Designing a nanobody against an antibiotic biosynthesis monooxygenase

The target is an antibiotic biosynthesis monooxygenase from Gammaproteobacteria, or possibly one domain of it.

Target sequence: MITRIRQGRTRPGQAGEYEPLLLEHVFPEIAARALSGWLGYELLRRERSHEVEFVTIMHFDDQAALHTFDHLDGSAEGVPPEARTLLAHFDSLSSHYRTVAVRAGGHTT

Starting nanobody (VHH) sequence: QWQLVESGGGLVQAGGSLRLSCTASGFLLSGYAMGWYRQTAGNEREWVAAIYASGRTSYADSVKGRFTISRDNAKNTVYLQMNSLKPEDTAVYYCAASEGFFGRSPSDYQYWGQGTPVTVSS

Here is the predicted structure of the unmutated complex.
């Protein structure tokens, strides 16, 4: 399993527009493509003094699934133009990790 | 082999309406971002509207409220309903399909029709 991580930061006044744009437009479009081996996403938010940080985490079956996603994503720099204008800062490249372990805590213990 | 074929262009008076159609063969439109572009002589192609695989739509500011993009998956066809046409809307209109998720640059689109001319007289 491969984990893909990308970070972006908005000004506080723009986070209220940015978050719904990802949840209602970006991720539904990715899901609607039904890409083989795309396992879903997590969207993280953290308030900072002058910024709101967002982290997008995606999971893939293998490297081939990740490469297919990155090929389709690369021409738009990973976000639609509307979302890009709301970011003060964002990662120019995503970070990719081989997922070594995943464990659900407290579910059956 | 894939193909996109536009139709429905023509001559119309200002304030009039036209509906453009774009029918695909060789692939299913439902899995793509579909867009309409327009071009005047000596200029780059201008993005007009898009409909995404999710069904969400997006419009250039110059056409918002006047143009509506829609898709009929059973007919493998995308439409552009153009209302309240202005002389500035005169162009060759192109249908395009993208394998990517988002984009407004012509380079983001891998499949193009040959275009249908639209003339809006004053």
């Amino acid at each position: 399993m491969i984990t893909r991580i990308r970070q972006g930061r908005t000004r506080p006044g723009q986070a209220g527009e940015y978050e719904p744009l990802l949840l209602e437009h970006v991720f539904p479009e990715i899901a609607a493509r039904a890409l083989s081996g795309w396992l879903g996403y997590e969207l993280l938010r953290r308030e900072r003094s002058h910024e709101v940080e967002f982290v997008t985490i995606m999971h893939f079956d293998d490297q081939a699934a990740l490469h297919t996603f990155d090929h389709l994503d690369g021409s738009a720099e990973g976000v639609p133009p509307e979302a890009r204008t709301l970011l003060a800062h964002f990662d120019s490249l995503s970070s990719h990790y081989r997922t070594v372990a995943v464990r659900a805590g407290g579910h059956t213990t | 082999q894939w193909q996109l074929v536009e139709s429905g262009g023509g001559l119309v008076q200002a304030g009039g309406s036209l509906r453009l159609s774009c029918t695909a063969s060789g692939f299913l439109l439902s899995g793509y971002a579909m867009g309409w572009y327009r071009q005047t002589a000596g200029n780059e192609r201008e993005w007009v509207a898009a409909i995404y695989a999710s069904g969400r739509t997006s419009y250039a500011d110059s056409v918002k409220g006047r143009f509506t993009i829609s898709r009929d998956n059973a007919k493998n066809t995308v439409y552009l309903q153009m209302n309240s046409l202005k002389p500035e809307d005169t162009a060759v209109y192109y249908c395009a399909a993208s394998e990517g998720f988002f984009g407004r640059s012509p380079s983001d689109y891998q499949y193009w029709g040959q275009g249908t001319p639209v003339t809006v007289s004053s």

Numbering is sequential along each chain and follows no antibody scheme. The site on the target includes a helical stretch from Leu21 to Arg33, where the charged Glu29 and Arg33 lie among nonpolar residues such as Val26, Pro28 and Ile30. A second stretch, part helix and part loop, runs from Phe69 to Glu82. The binder meets this surface mainly with its CDR2 and CDR3 loops.

All structures and effects on binding described here are computed predictions, and none has been measured. Each candidate is made from the baseline, meaning the best design so far, and compared with it.

1. The first candidate has serine in place of Glu99 in CDR3, whose backbone hydrogen-bonds to the target's Arg33. This mutation is expected to lower affinity for the target, so the starting design remains the baseline. No reliable pose emerges. Serine could make the same backbone bond, so that contact does not explain the loss.

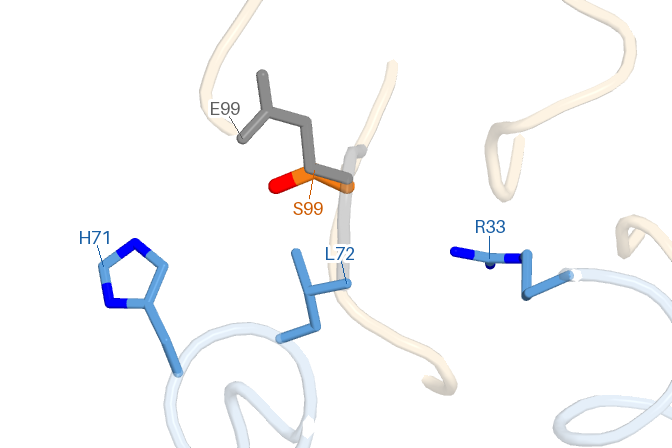
Serine in place of Glu99 near target Arg33, His71 and Leu72, with the old side chain gray, the new one orange and the target's residues blue. The close-ups each come from a single predicted structure, whose polar contacts are dashed; the text goes by what most predictions agree on, which may be fewer bonds.

2. Histidine goes in place of Ser54 in CDR2. The serine rests against the target's Pro28 and hydrogen-bonds to its Glu29 through both backbone and side chain. This candidate is predicted to fall far short of the baseline. Its pose is uncertain, but an imidazole ring is probably too large to reproduce the bond made by a small hydroxyl.

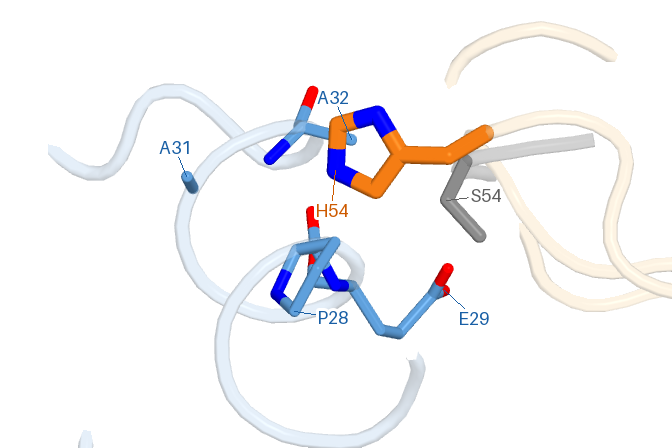
Histidine in place of Ser54, laid onto the baseline pose near target Pro28, Glu29 and Ala32.

3. Next comes tyrosine in place of Ser54, at the same contact with target Pro28 and Glu29. Following this mutation, predicted binding is greatly reduced, and the binder cannot be placed with confidence. Tyrosine keeps a hydroxyl but holds it much farther from the backbone, which suggests that size and reach matter here.

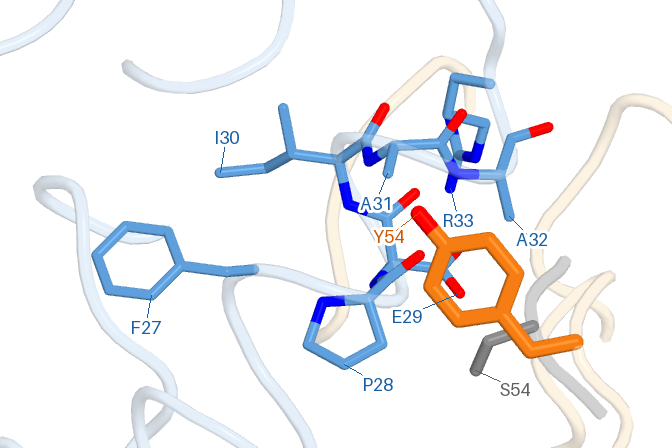
Tyrosine in place of Ser54, overlaid on the baseline pose beside target residues Phe27 to Arg33.

4. In CDR1, glutamate goes in place of Gly31, which only grazes the target's Arg33. The computed verdict is a severely impaired binder, with no dependable pose. So faint a contact explains little, although the loop may need the flexibility of glycine.

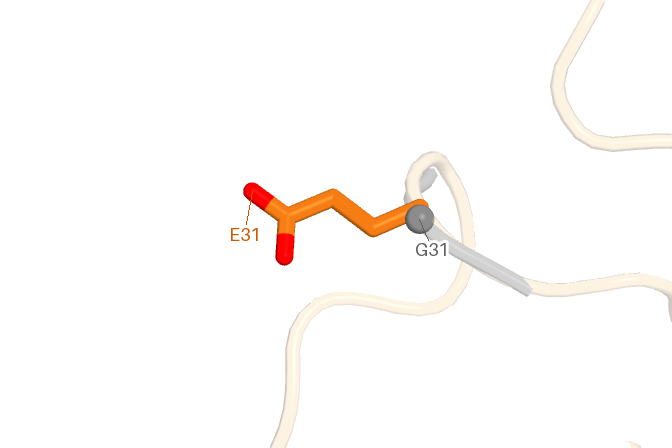
Glutamate in place of Gly31, laid onto the baseline pose, with no target residue close enough to draw.

5. Aspartate in place of Glu99 shortens the side chain of a residue whose backbone bonds to target Arg33. With this mutation, the modelled complex seems more loosely bound, and its geometry is unclear. Since aspartate keeps the negative charge, charge alone apparently does not account for the preference for glutamate.

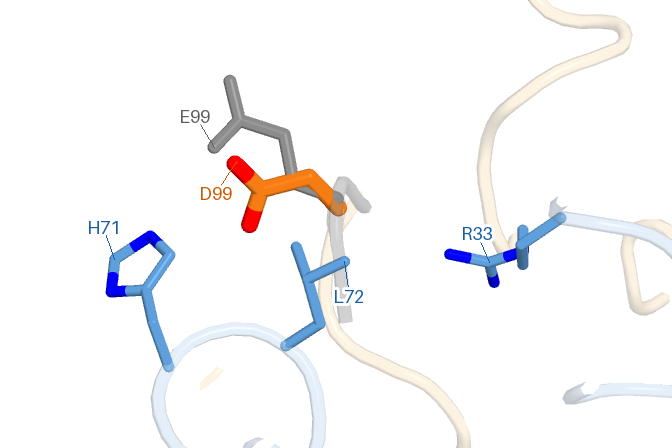
Aspartate in place of Glu99, near target Arg33, His71 and Leu72.

6. This candidate has arginine in place of Tyr52, a CDR2 residue lying against the target's His25 and Glu29. The mutation is expected to lower affinity sharply. Arginine could in principle pair with Glu29, but no trustworthy pose supports that. A flat, rigid ring may cover this part of the helix better than a flexible charged chain.

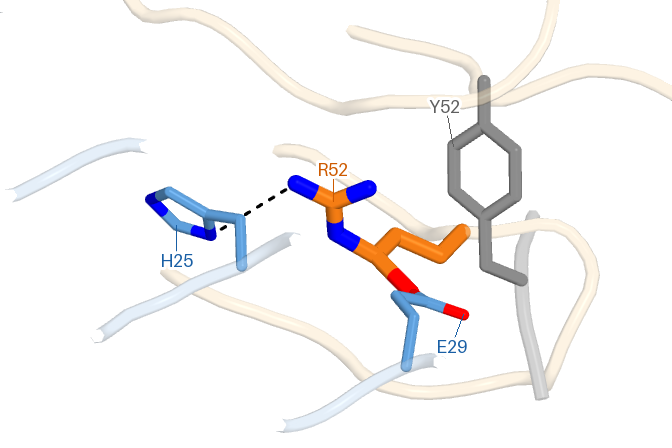
Arginine in place of Tyr52, beside target His25 and Glu29.

7. Two mutations come together: tyrosine in place of Ala33 in CDR1 and isoleucine in place of Asp108 in CDR3. The alanine just brushes the target's Arg33, and the aspartate has no consistent target contact. The pair is predicted to underperform the baseline by a wide margin. The pose is unresolved and neither mutation is isolated, so the cause remains open.

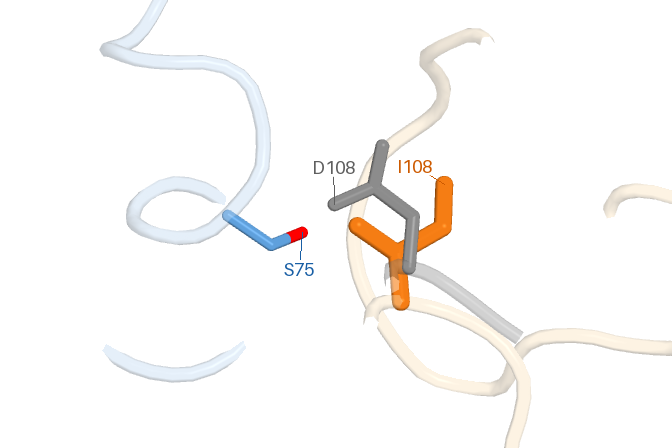
Isoleucine in place of Asp108, overlaid on the baseline pose near target Ser75.

8. Histidine goes in place of Phe102, whose ring reaches from CDR3 to the target's His25, Val26, Glu29 and Pro80. Following this mutation, computed binding is much reduced, and no firm pose is found. Histidine is also aromatic, but it is smaller and more polar, and probably a poorer partner for valine and proline.

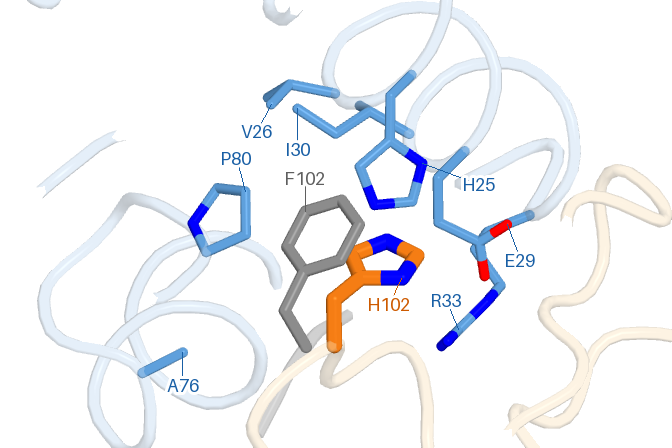
Histidine in place of Phe102, laid onto the baseline pose among target His25, Val26, Glu29 and Pro80.

9. Histidine in place of Tyr52 is combined with tryptophan in place of Gly100. The tyrosine contacts target His25 and Glu29, while the glycine backbone bonds to target Arg33. The prediction is a heavily impaired binder of uncertain placement. Lost packing at position 52, excess bulk at position 100, or both could be responsible.

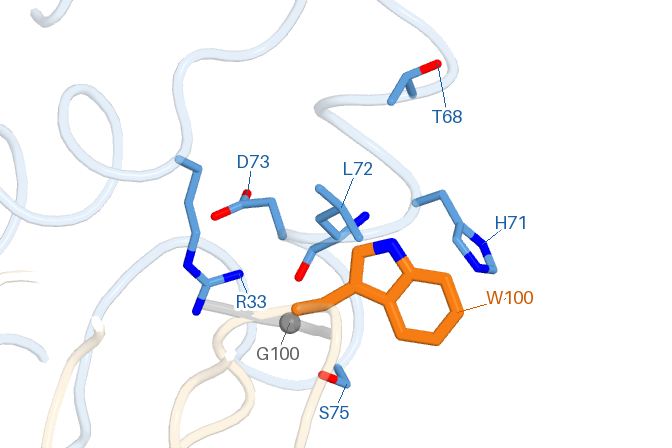
Tryptophan in place of Gly100, overlaid on the baseline pose near target Arg33, His71 and Leu72.

10. Here the binder has tyrosine in place of Ser58 and serine in place of Arg104. Ser58, in CDR2, hardly reaches the target's Glu82, whereas Arg104, in CDR3, forms a salt bridge with it and leans on target Pro81. With both mutations, the modelled complex seems far more loosely bound and has no settled pose. Removing the charge pair is a plausible cause, though the added ring may also interfere.

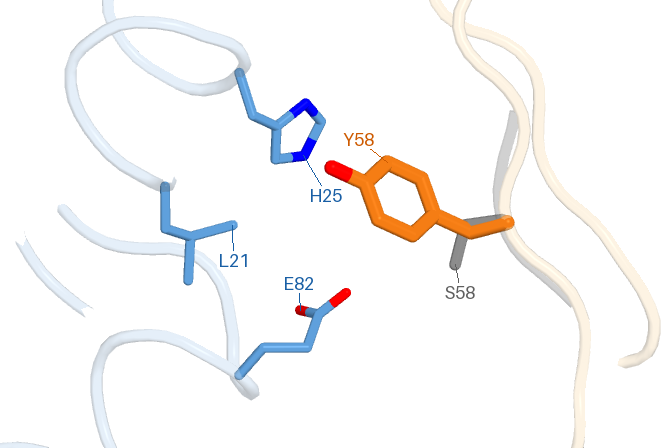
Tyrosine in place of Ser58, laid onto the baseline pose near target Leu21, His25 and Glu82.

11. Threonine in place of Ser54 accompanies glycine in place of Asp108. The serine engages target Pro28 and Glu29, and the aspartate has no lasting partner on the target. These mutations are expected to lower affinity. The new contacts are uncertain, but threonine's extra methyl group may crowd the helix, or glycine may loosen CDR3.

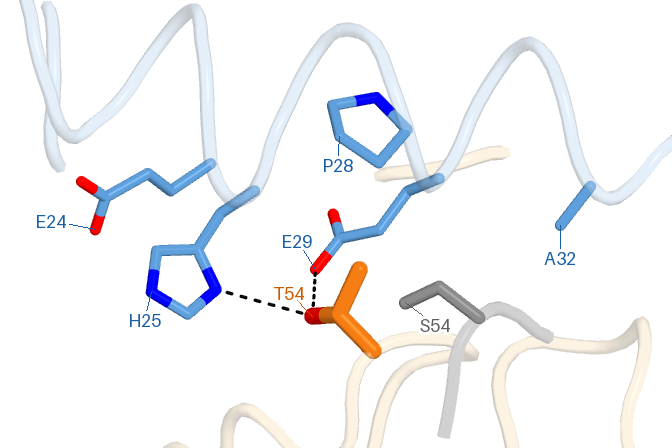
Threonine in place of Ser54, near target His25, Pro28 and Glu29.

12. Tyrosine in place of Ser54 now comes with aspartate in place of Phe102. Both original residues touch target Glu29, and the phenylalanine also meets His25, Val26 and Pro80. This candidate is predicted to perform far below the baseline, which is still the starting design. It has no reliable pose. The tyrosine is already costly alone, and aspartate probably adds an unfavorable charge near Glu29.

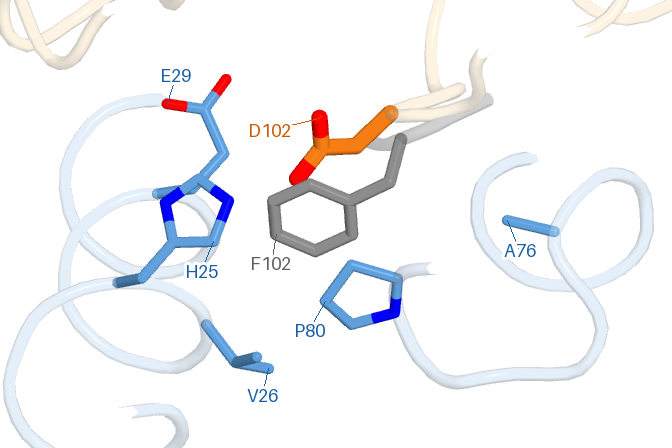
Aspartate in place of Phe102, overlaid on the baseline pose among target His25, Val26, Glu29 and Pro80.

13. Valine goes in place of Ala53 in CDR2, which touches target Arg33 and bonds through its backbone to target Glu29. Following this mutation, predicted binding is enhanced, and the candidate becomes the baseline. Valine keeps both contacts and also reaches the target's Ala32, although the binder's Phe101 loses its contact with Glu29. The two added methyl groups probably fill spare room along the helix.

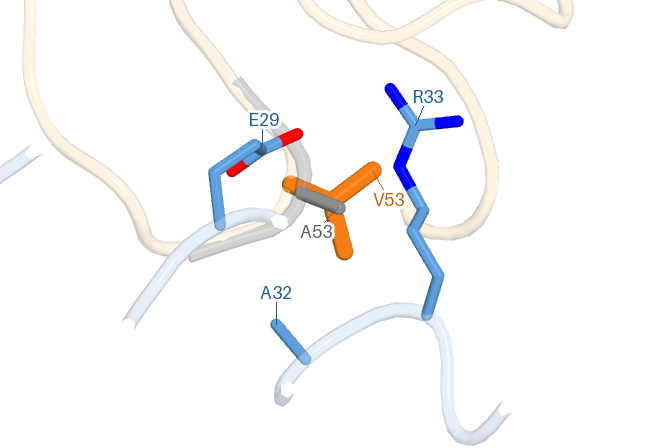
Valine in place of Ala53, beside target Glu29, Ala32 and Arg33.

14. CDR3 receives leucine in place of Gly100 and leucine in place of Phe101. The glycine backbone bonds to target Arg33. The phenylalanine contacts target Ile30, Arg33, Leu35, Phe69, Leu72 and Asp73, and shares a backbone hydrogen bond with Leu72. The computed verdict is an improved binder, and both mutations join Val53 in the baseline. The backbone bonds persist, and Leu100 adds packing against target Leu72 and Gly74. Leu101 gives up Leu35 and Asp73 but gains Glu29, while the binder's Ser58 gains a hydrogen bond to target Glu82. Broader nonpolar cover of Leu72 may help, but neither leucine can be credited alone.

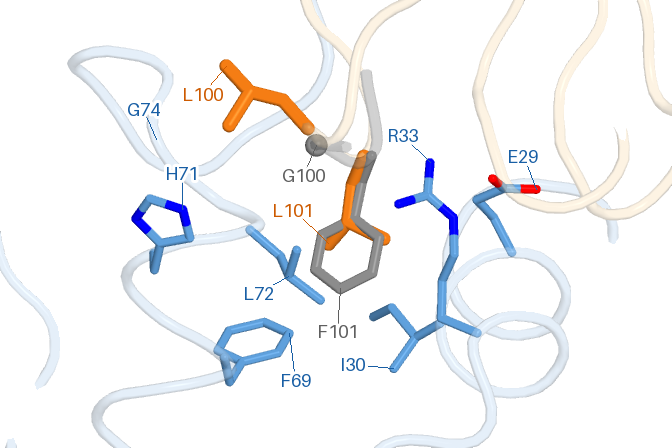
Leucines in place of Gly100 and Phe101, among target Ile30, Arg33, Phe69, Leu72 and Gly74.

15. The next candidate has lysine in place of Leu100 and tryptophan in place of Leu101. The first leucine covers target Leu72 and Gly74, and the second sits among Glu29, Ile30, Arg33, Phe69 and Leu72. With these mutations, the modelled complex seems more loosely bound. Lysine keeps its predecessor's contacts and adds a hydrogen bond to the backbone of target His71, while tryptophan trades Glu29 for Asp73. The contacts do not readily explain the loss, though partly burying a charge or fitting a large ring may carry a cost.

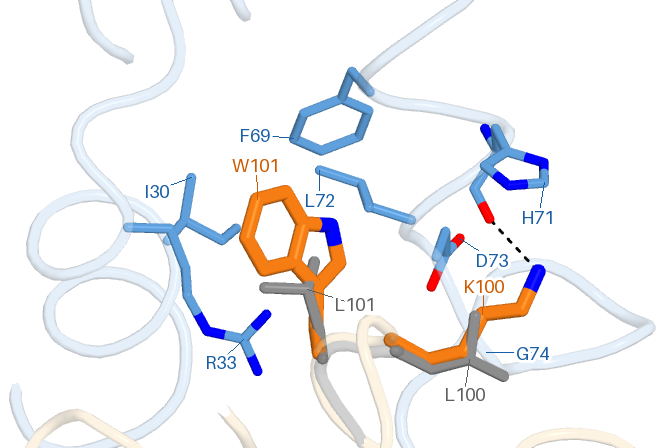
Lysine in place of Leu100 and tryptophan in place of Leu101, near target Arg33, His71, Leu72 and Asp73.

16. Isoleucine in place of Leu101 changes only the branching of the side chain lying among target Glu29, Ile30, Arg33, Phe69 and Leu72. The mutation is expected to lower affinity. Isoleucine loses Ile30 and picks up target Asp73. The binder's Phe102 also changes partners, leaving target His25 while gaining Ile30 and Asp73, with a backbone bond to the latter. Branching next to the backbone seems to suit this pocket less well.

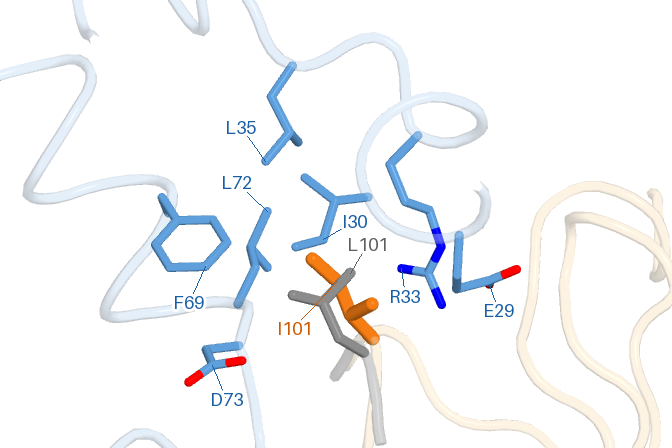
Isoleucine in place of Leu101, among target Ile30, Arg33, Phe69, Leu72 and Asp73.

17. Tyrosine goes in place of Arg56, a CDR2 residue that rests on the target's His25. This candidate is predicted to outperform the baseline by a wide margin, and it becomes the new one. Tyrosine keeps His25 and extends to target Leu21. Elsewhere, the binder's Tyr52 gains packing and a hydrogen bond with target Glu82, and Ser54 regains a contact with target Pro28 seen in the starting design. The ring probably suits the leucine and histidine surface better than a charged chain, and may help seat all of CDR2.

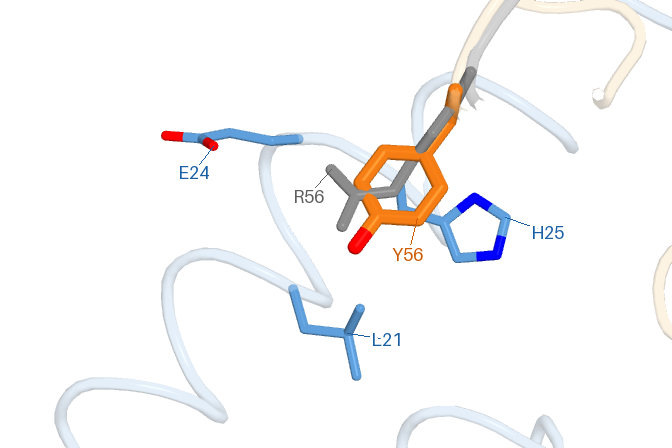
Tyrosine in place of Arg56, beside target Leu21, Glu24 and His25.

18. Phenylalanine in place of Leu101 is paired with serine in place of Arg104. The leucine occupies the pocket around target Ile30, Phe69 and Leu72, and the arginine touches Pro81 and pairs with Glu82. Following these mutations, predicted binding is greatly reduced, and the baseline stands. Phenylalanine trades target Glu29 for Leu35, while serine only skims target Arg84. The binder's Tyr52 loses its hold on His25 and Glu82, and new contacts from Glu99 to target His71 and from Phe102 to target Val79 do not compensate. As in candidate 10, the missing salt bridge is a likely cause, but neither candidate isolates it.

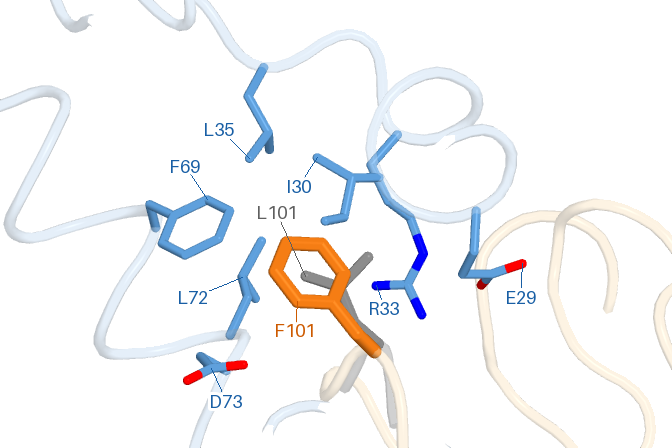
Phenylalanine in place of Leu101, among target Ile30, Leu35, Phe69 and Leu72.

The best design overall is candidate 17, which carries Val53, Tyr56, Leu100 and Leu101. Its interface is modelled with confidence, and it is predicted to bind far better than the starting design.

Final sequence: QWQLVESGGGLVQAGGSLRLSCTASGFLLSGYAMGWYRQTAGNEREWVAAIYVSGYTSYADSVKGRFTISRDNAKNTVYLQMNSLKPEDTAVYYCAASELLFGRSPSDYQYWGQGTPVTVSS

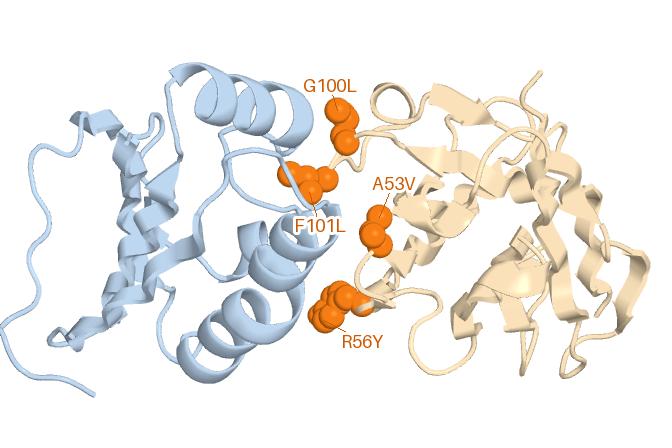
The whole final complex, with the target pale blue, the binder pale orange and the side chains that differ from the start as orange spheres.

Against this target, the predictions favor a CDR2 that fits closely along the helical stretch from Leu21 to Arg33. That means tyrosines at binder positions 52 and 56 against target His25, a compact nonpolar valine at 53, and a small serine at 54 to hydrogen-bond with target Glu29.

In CDR3, they favor nonpolar side chains of particular shapes: the leucine pair at 100 and 101 around target Leu72, and phenylalanine at 102 against target Val26 and Pro80. Glutamate is preferred at 99, whose backbone joins that of residue 100 in holding target Arg33. Arginine at 104 appears worth keeping for its salt bridge to target Glu82, which also takes hydrogen bonds from the binder's Tyr52 and Ser58.

The predictions argue against rings at binder position 54, arginine at 52, glutamate at 31, shorter side chains at 99, isoleucine at 101 and polar residues at 102. Even close chemical relatives can lower predicted affinity, so the shape of a side chain needs as much attention as its class.